# Designing an antibody against a Bacillus cereus group DUF6573 protein

Our target is a DUF6573 family protein from the Bacillus cereus group: MNSLFGPAIHTYTRAEAIADGSLIDISNTAKEAGITIPIAITKRVFDFMVDNESEKDPVAMDWKTYDICSMLVYAAKRLPGNSEMLYPIVRICNGEESNVNLKATILGGDNGEPVFTVSLPDED

We start from this antibody Fv, numbered sequentially along each chain: VH: EVQLVESGGGLVQPGGSLRLSCAASGFISRYSVMHWVRQAPGKGLEWVAGIIQYFDDTYYADSVKGRFTISADTSKNTAYLQMNSLRAEDTAVYYCAREERFGGGRLAYWGQGTLVTVSS VL: DIQMTQSPSSLSASVGDRVTITCRASQFLIFTTPAWYQQKPGKAPKLLIYGVDNLESGVPSRFSGSGSGTDFTLTISSLQPEDFATYYCQQSDLDTSTFGQGTKVEIK

Predicted structure:
């Protein structure tokens, strides 16, 4: 009797979001900042904070990615127990600095493991 | 290259005070984190205190909380450890150390250490 | 505070031997990864390994790190005379840092 619950509903997975580029996995850089669980940023965060210059500089992009991680750690330790939080960070683009907020969410991943997702504040 | 130099160590009686300095030279990131780590004679390393200079946030080991104060003067690239109410168990070589990148706990740069002796 | 327990507390080995030092953290933290330091008598500690398995610049490739969860390992694949030292593991976050008690390595 599959009528009670119907067939299994396929949901859009985190793995699919990473595969299609909607999320960018930054876990390797985050490990250096002390983040021991998986973490990804949205494409919008990547374009806004990391790949935001016409000339690509992998070293600069790594530092920008690292700052996203280290500022998350700083904020998370001041706001323990929150599954969603805003945190400030300095954005650097073409040598110009500006203060912006990012949104960090901790939820269950595809296998129930804790994962971080970083998005812009106006993203759902 | 970042270099760190401690100064201010010496002999002090129990209950006394001493101020250590750590002068830094070379490139320093905006989120610089400075630490004090001590080592009693013949013993292992013990973390004492840290300061996140950009936020002026300070942290202490339980063994020194309330007695020691870490601070920094960013205009001089210098960190300080004010040690009050000193005890014999505070006798150690005191190292300053600096993280290479903010938040990883990666103490890539160390000073030579300065000896503090607390005895009657 | 996190406790870091190193094993063994000391060892003796010959040049060319493979040496393994282990470290166990008392609890798992979301915001911490271990590092390894070498200290020679009368000198400041020197960073060898950070983030579990990343080799610090200028450190010989005979040093390697591994581990996960609460259990971490430093390996010296072929011990050299200059590797006589005490080795420390460390975990830290923004607020605290904890070192293991140290492992003294003696070369015959």

All structures and binding effects here are computed, and only experiments could confirm them.

## 1. VH I52→F / VH F102→W

We begin with two enlargements. Antibody residues carry a VH or VL label throughout, and the rest belong to the target. VH I52, in CDR-H2, rests against Y74 on a target helix. VH F102, in CDR-H3, lies across S70, M71 and Y74 and makes a backbone hydrogen bond with Y66.

The mutant ranks lower than the starting design. The new phenylalanine adds M71, while the tryptophan trades M71 for V73, and a salt bridge from VL D95 to R78 disappears. Two larger rings may crowd this stretch of helix, though we cannot say which matters more.

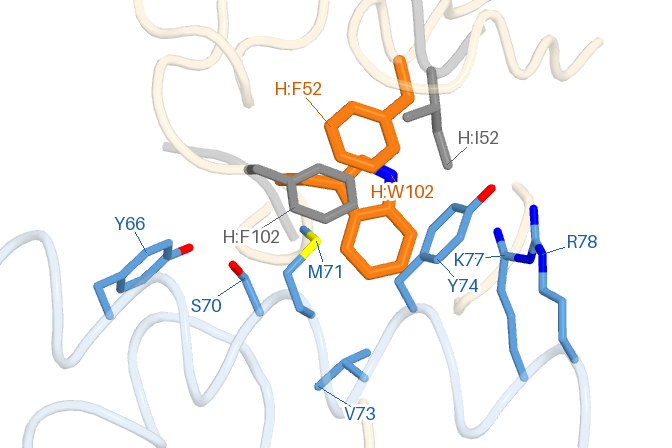
VH F102→W and VH I52→F near target S70, M71, V73 and Y74, with old side chains gray, new ones orange and target residues blue. The close-ups each come from a single predicted structure, whose polar contacts are dashed; a bond that most other predictions lack is treated as absent in the text.

## 2. VH D57→S / VH R101→N

Now consider the charges. VH D57 forms a salt bridge with R78 and both touches and hydrogen-bonds to Y74. VH R101 pairs with acidic E32 and D62 while lying against W63 and Y66.

This change is expected to reduce affinity sharply, and the mutant cannot be placed reliably on the target. Serine and asparagine are shorter and neutral, so the likely cause is the loss of salt bridges at two sites at once.

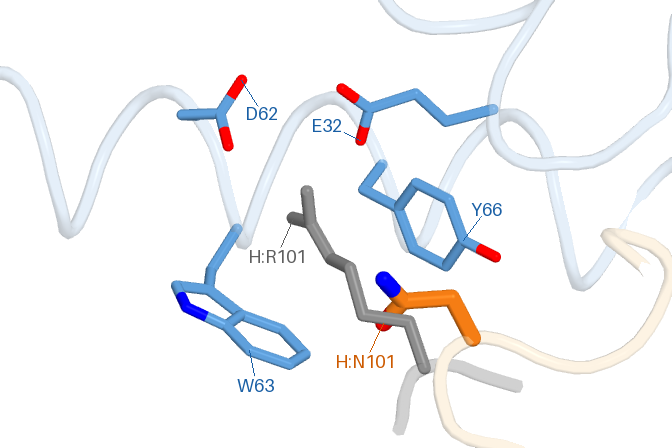
VH R101→N, overlaid on the earlier design's pose, with target E32, D62, W63 and Y66.

## 3. VL G51→F

VL G51, in CDR-L2, makes no lasting contact with the target. What happens if we give it an aromatic ring?

It ranks lower. The phenylalanine does reach E32, A33 and G34, but VL L94 loses its hold on Y74 and K77. Perhaps the ring nudges the light chain aside, so that contact gained in one place is paid for in another.

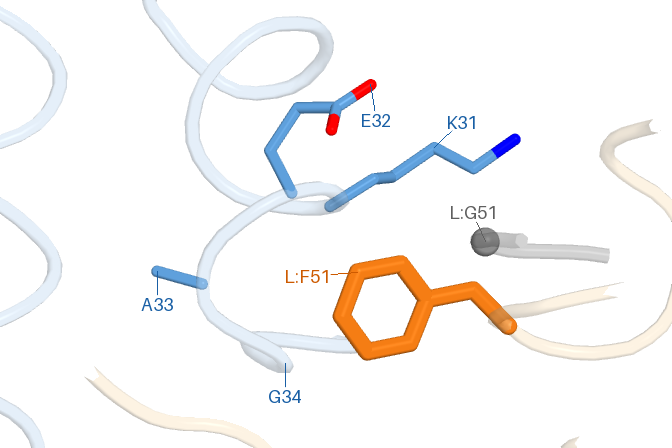
VL G51→F beside target K31, E32, A33 and G34.

## 4. VH F102→Y / VL L29→G

We return to VH F102, the ring over S70, M71 and Y74, and add a hydroxyl. We also remove the side chain of VL L29, a CDR-L1 residue with no consistent target contact.

Together these mutations are expected to enhance affinity, and we carry both forward. The tyrosine gives up M71 but stays against S70 and Y74, with backbone hydrogen bonds now to both Y66 and S70. The glycine only grazes T36. Elsewhere, VH S29 meets W63, VH R101 gains a backbone hydrogen bond with Y66, and VL I30 reaches F116. Better hydrogen bonding and a more pliable CDR-L1 could each contribute, and this mutant cannot separate them.

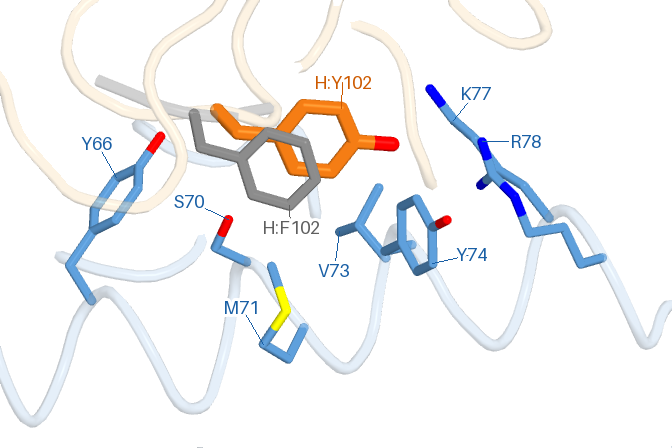
VH F102→Y with target Y66, S70, M71, V73 and Y74.

## 5. VH F55→N / VH Y102→L

Next we replace two rings that share Y74. VH F55, in CDR-H2, also covers M71, and VH Y102 also engages Y66 and S70.

The result ranks far lower than the best design so far. Asparagine hardly reaches Y74, and leucine keeps only the backbone hydrogen bond with Y66. VH G104 gains a similar bond, but VH D57 loses its packing against Y74 and its salt bridge to R78. The cluster around Y74 seems to depend on broad, nonpolar surfaces that these replacements do not supply.

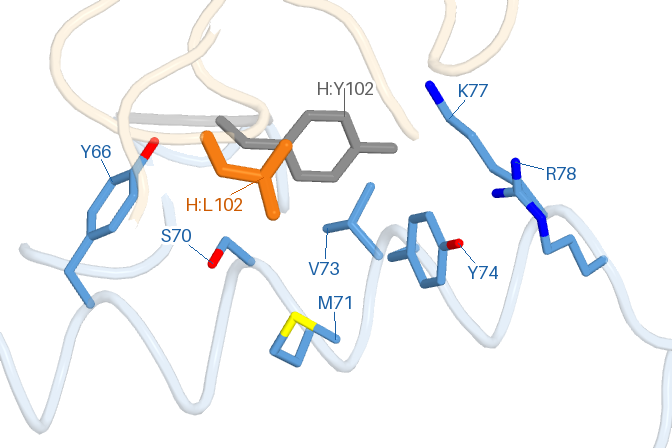
VH Y102→L with target Y66, S70, M71 and Y74.

## 6. VL T33→H / VL L94→D

On the light chain, VL T33 sits against G34 in a target loop, and VL L94, in CDR-L3, leans on K77.

The ranking is essentially unchanged, so we keep the best design so far. Histidine preserves the G34 contact, aspartate only brushes K77, and VL F31 slips away from F116. You might expect an acid beside a lysine to form a salt bridge, but none appears. Opposite charges also need suitable geometry.

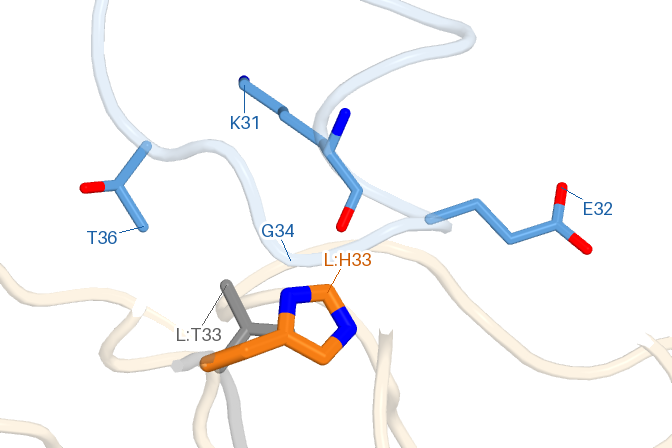
VL T33→H near target K31, E32, G34 and T36.

## 7. VH R30→S / VH R101→Y

Here we exchange two arginines. VH R30, in CDR-H1, touches V90 and forms a salt bridge with E97, both on target strands. VH R101 links E32 and D62 with W63 and Y66.

Affinity is expected to fall steeply, and no trustworthy binding arrangement emerges. Tyrosine could in principle sit against the target's aromatic rings, but neither replacement offers a positive charge to the acidic residues nearby.

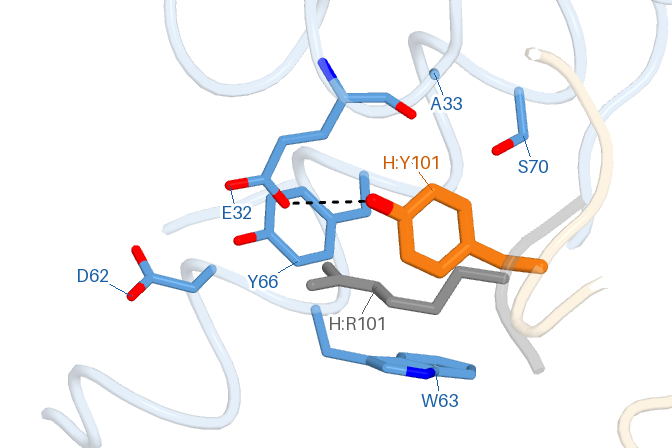
VH R101→Y with target E32, D62, W63 and Y66.

## 8. VH R30→H / VH R101→L

Take the same arginines, VH R30 at V90 and E97 and VH R101 at E32, D62, W63 and Y66, and substitute histidine and leucine.

This mutant also ranks far lower. Histidine makes no stable contact, leucine retains only packing against Y66, and VH S29 leaves W63. Arginine combines a long chain that can lie along other side chains with a charged tip, and that combination appears to matter. Because both change together, we cannot divide the loss between them.

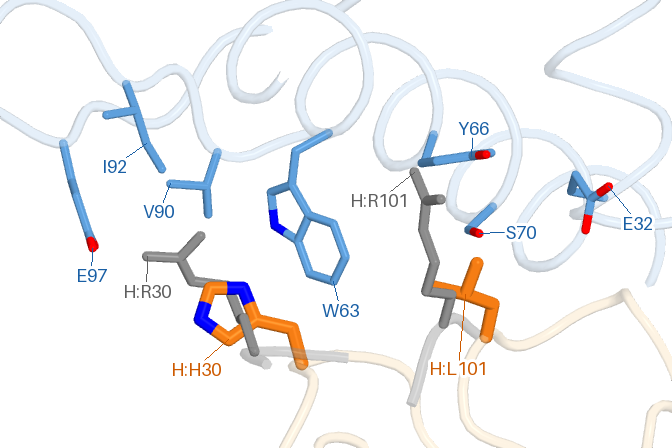
VH R101→L and VH R30→H with target E32, W63, Y66, V90 and E97.

## 9. VL P34→Y

VL P34 lies at the end of CDR-L1 and has no regular contact with the target. We swap its rigid ring for tyrosine.

This single mutation is expected to enhance affinity, and it joins the best design so far. The tyrosine does not engage the target either. The new contacts are on the other chain, where VH Y59 meets K77 and VH G103 makes a backbone hydrogen bond with Y66. The effect is probably indirect, perhaps through loop shape or the way the two domains fit together.

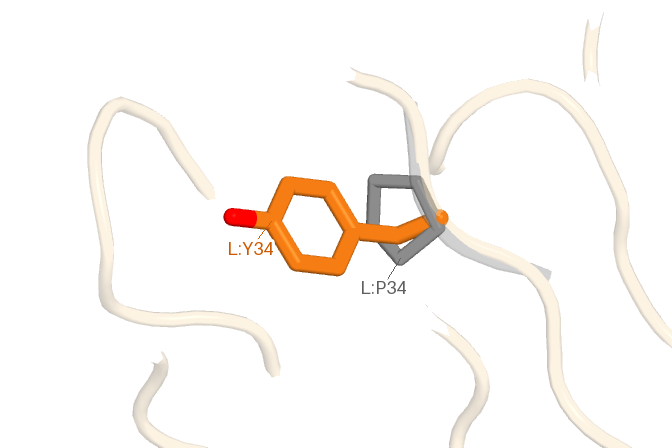
VL P34→Y, with no target residue near enough to be drawn.

## 10. VH G104→Y

VH G104, in CDR-H3, comes close enough to A33 for their backbones to hydrogen-bond. We put a tyrosine here too.

The mutant drops far down the ranking. The ring touches A33 and V73, but the backbone bond is gone, and VL T33 loses G34. Glycine probably permits a close approach that a bulky side chain obstructs.

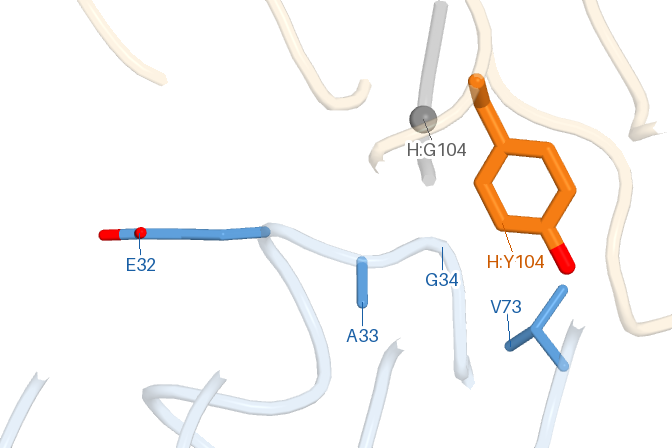
VH G104→Y with target E32, A33, G34 and V73.

## 11. VH G103→D

Its neighbor, VH G103, makes that backbone hydrogen bond with Y66. This time the replacement is aspartate.

We see a large expected reduction in affinity, with no dependable placement on the target. That leaves no contacts to inspect, but aspartate would bring a negative charge near E32 and restrict the loop's backbone. Either could be responsible.

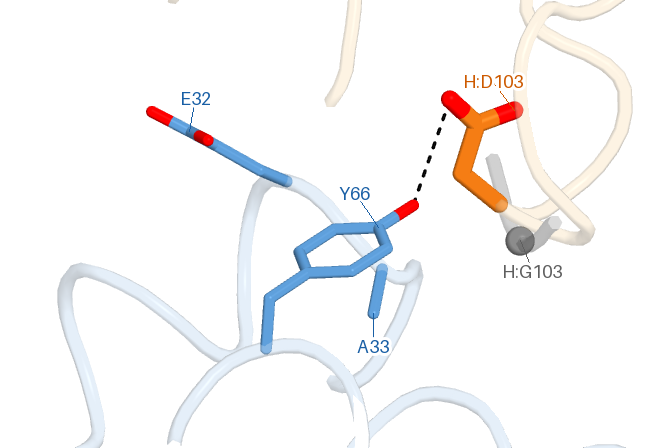
VH G103→D near target E32, A33 and Y66.

## 12. VH Y102→R / VL T32→D

VH Y102 now lies over S70, V73 and Y74, with backbone hydrogen bonds to Y66 and S70. VL T32 just skims G34 and T36. Both become charged.

The pair ranks lower than the best design so far. The arginine goes to E32, D62, W63 and Y66, the site VH R101 occupies in the parent, and the aspartate finds no partner. The VH Y59 contact with K77 and the VH G104 bond with A33 also vanish. The new salt bridges apparently do not compensate for abandoning the patch around Y74, although the aspartate may share the cost.

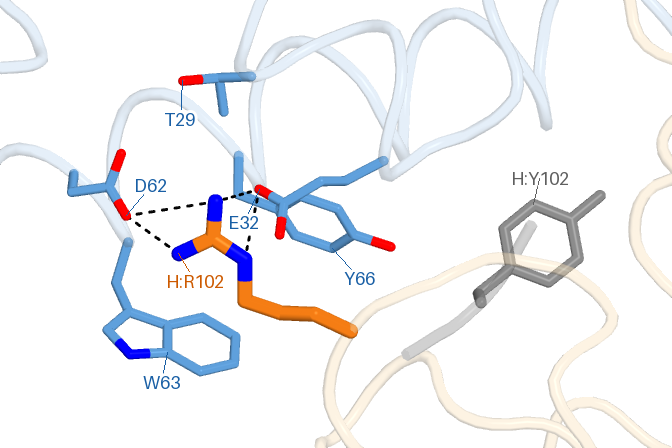
VH Y102→R with target E32, D62, W63 and Y66, the earlier binder overlaid on the new pose.

## 13. VH F55→M

Now we change VH F55 alone, replacing the ring against M71 and Y74 with flexible, nonpolar methionine.

This is expected to reduce affinity, even though methionine touches the same residues. Contacts shift elsewhere: VL D93 and VL D95 gain salt bridges to K77 and R78, respectively, and VL L94 reaches V73. Meanwhile VH Y59 loses K77, VH Y102 loses V73 and VH G104 loses A33. Read alongside the earlier asparagine, this suggests that a flat, rigid ring seats the heavy chain better.

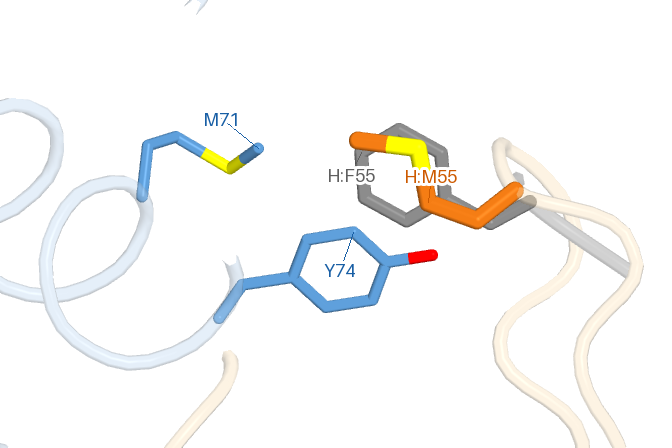
VH F55→M against target M71 and Y74.

## 14. VH Y59→L

VH Y59, in CDR-H2, hydrogen-bonds to K77 and R78 and also rests against K77. Leucine has neither its ring nor its hydroxyl.

The mutant ranks about level with the best design so far, and we retain tyrosine. Leucine makes no persistent contact, so those hydrogen bonds seem to add little. Bonds to exposed, flexible side chains often have to compete with water.

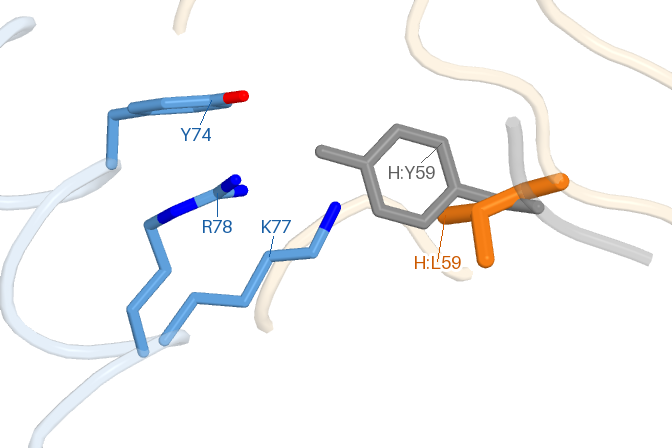
VH Y59→L near target Y74, K77 and R78.

## 15. VL V52→T / VL S97→Y

Neither VL V52 in CDR-L2 nor VL S97 in CDR-L3 has a sustained contact with the target. One becomes more polar and the other much larger.

The combination ranks higher, so both mutations stay. The new side chains remain out of contact, while VL F31 gains L72 and VH Y59 loses its packing against K77. A subtle repositioning of the light-chain loops is possible, but the contacts do not really explain the gain or assign it to either mutation.

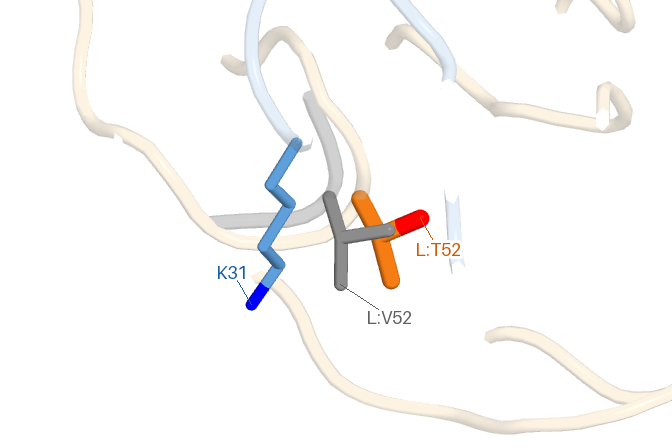
VL V52→T near target K31.

## 16. VH R30→Y / VH Y102→W

Here larger rings enter the heavy chain at VH R30, which engages V90 and E97, and at VH Y102, which spans Y66, S70, V73 and Y74.

A large loss of affinity is expected. The new tyrosine fails to hold the target, and VH S29 loses W63. Tryptophan still covers S70, V73 and Y74, but without the backbone hydrogen bonds. Losing those bonds and the E97 salt bridge plausibly explains the result, in unknown proportions.

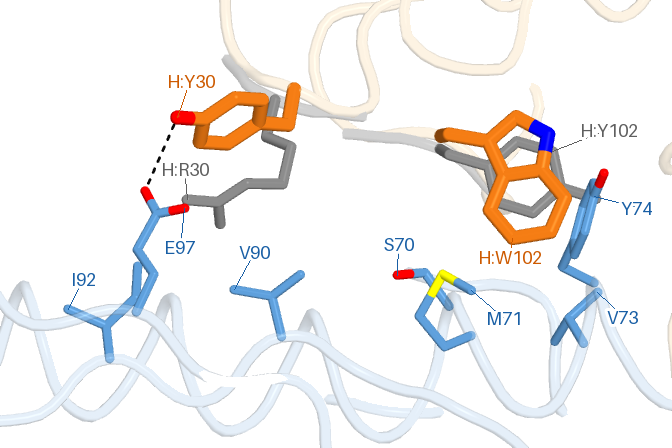
VH Y102→W and VH R30→Y with target S70, V73, Y74, V90 and E97.

## 17. VH I52→V / VL F31→I

We shrink two nonpolar residues. VH I52 touches Y74, and VL F31, in CDR-L1, nestles among I35, L72, V73, A76 and F116.

This mutant ranks lower. Valine falls short of Y74, and isoleucine keeps only I35 and V73. New hydrogen bonds link VH Y102 to K77, VH G104 to Y66 and VL T32 to G34, but they appear not to make up for the lost hydrophobic packing.

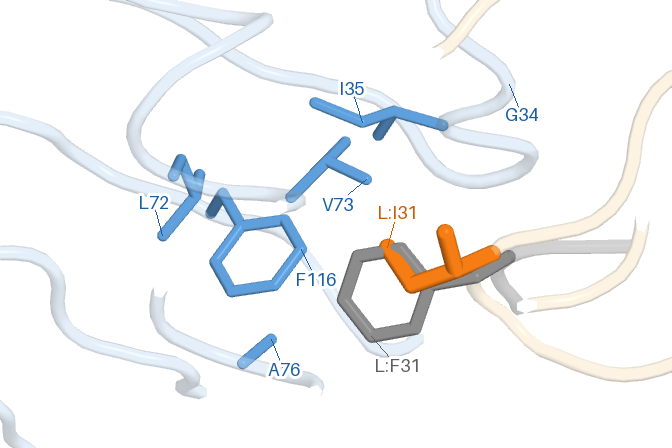
VL F31→I among target I35, L72, V73, A76 and F116.

## What this target wants from a binder

The best design overall is mutant 15, which carries VH F102→Y / VL L29→G / VL P34→Y / VL V52→T / VL S97→Y. It ranks far higher than the starting design, and its interface is predicted with confidence.

Here is its sequence: VH: EVQLVESGGGLVQPGGSLRLSCAASGFISRYSVMHWVRQAPGKGLEWVAGIIQYFDDTYYADSVKGRFTISADTSKNTAYLQMNSLRAEDTAVYYCAREERYGGGRLAYWGQGTLVTVSS VL: DIQMTQSPSSLSASVGDRVTITCRASQFGIFTTYAWYQQKPGKAPKLLIYGTDNLESGVPSRFSGSGSGTDFTLTISSLQPEDFATYYCQQSDLDTYTFGQGTKVEIK

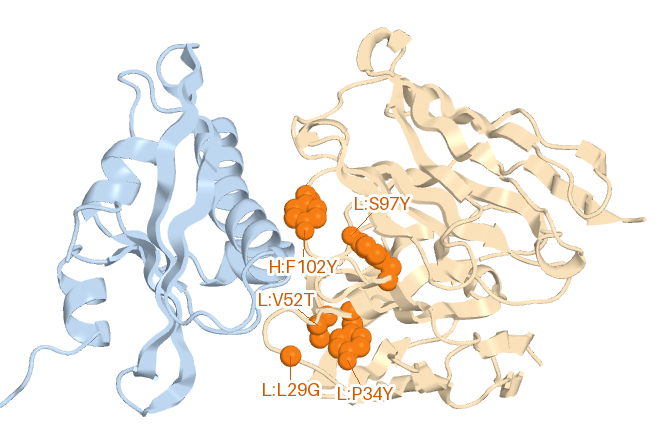
The whole final complex, with the target pale blue, the binder pale orange and side chains that differ from the start as orange spheres.

The predictions favor a binder that covers the target helix from D62 to R78 with well-fitted rings. That means phenylalanine at VH 55 against M71 and Y74, tyrosine at VH 102 over S70, V73 and Y74, and phenylalanine at VL 31 in the hydrophobic patch beside F116, with a medium-sized isoleucine at VH 52. Around this core they favor complementary charges: VH R101 at D62, VH R30 at E97 and VH D57 at R78. The evidence is most direct for VH 55, since the other positions change only in pairs.

They also favor glycine at VH 103, VH 104 and VL 51, where each side chain tried ranks lower. VH 59, VL 33 and VL 94 look more tolerant, and light-chain positions without direct contact are worth exploring, as VL P34→Y shows. On these predictions, we should avoid stripping away the charges, shrinking the core's side chains, or adding bulk where the loops already lie close to the target.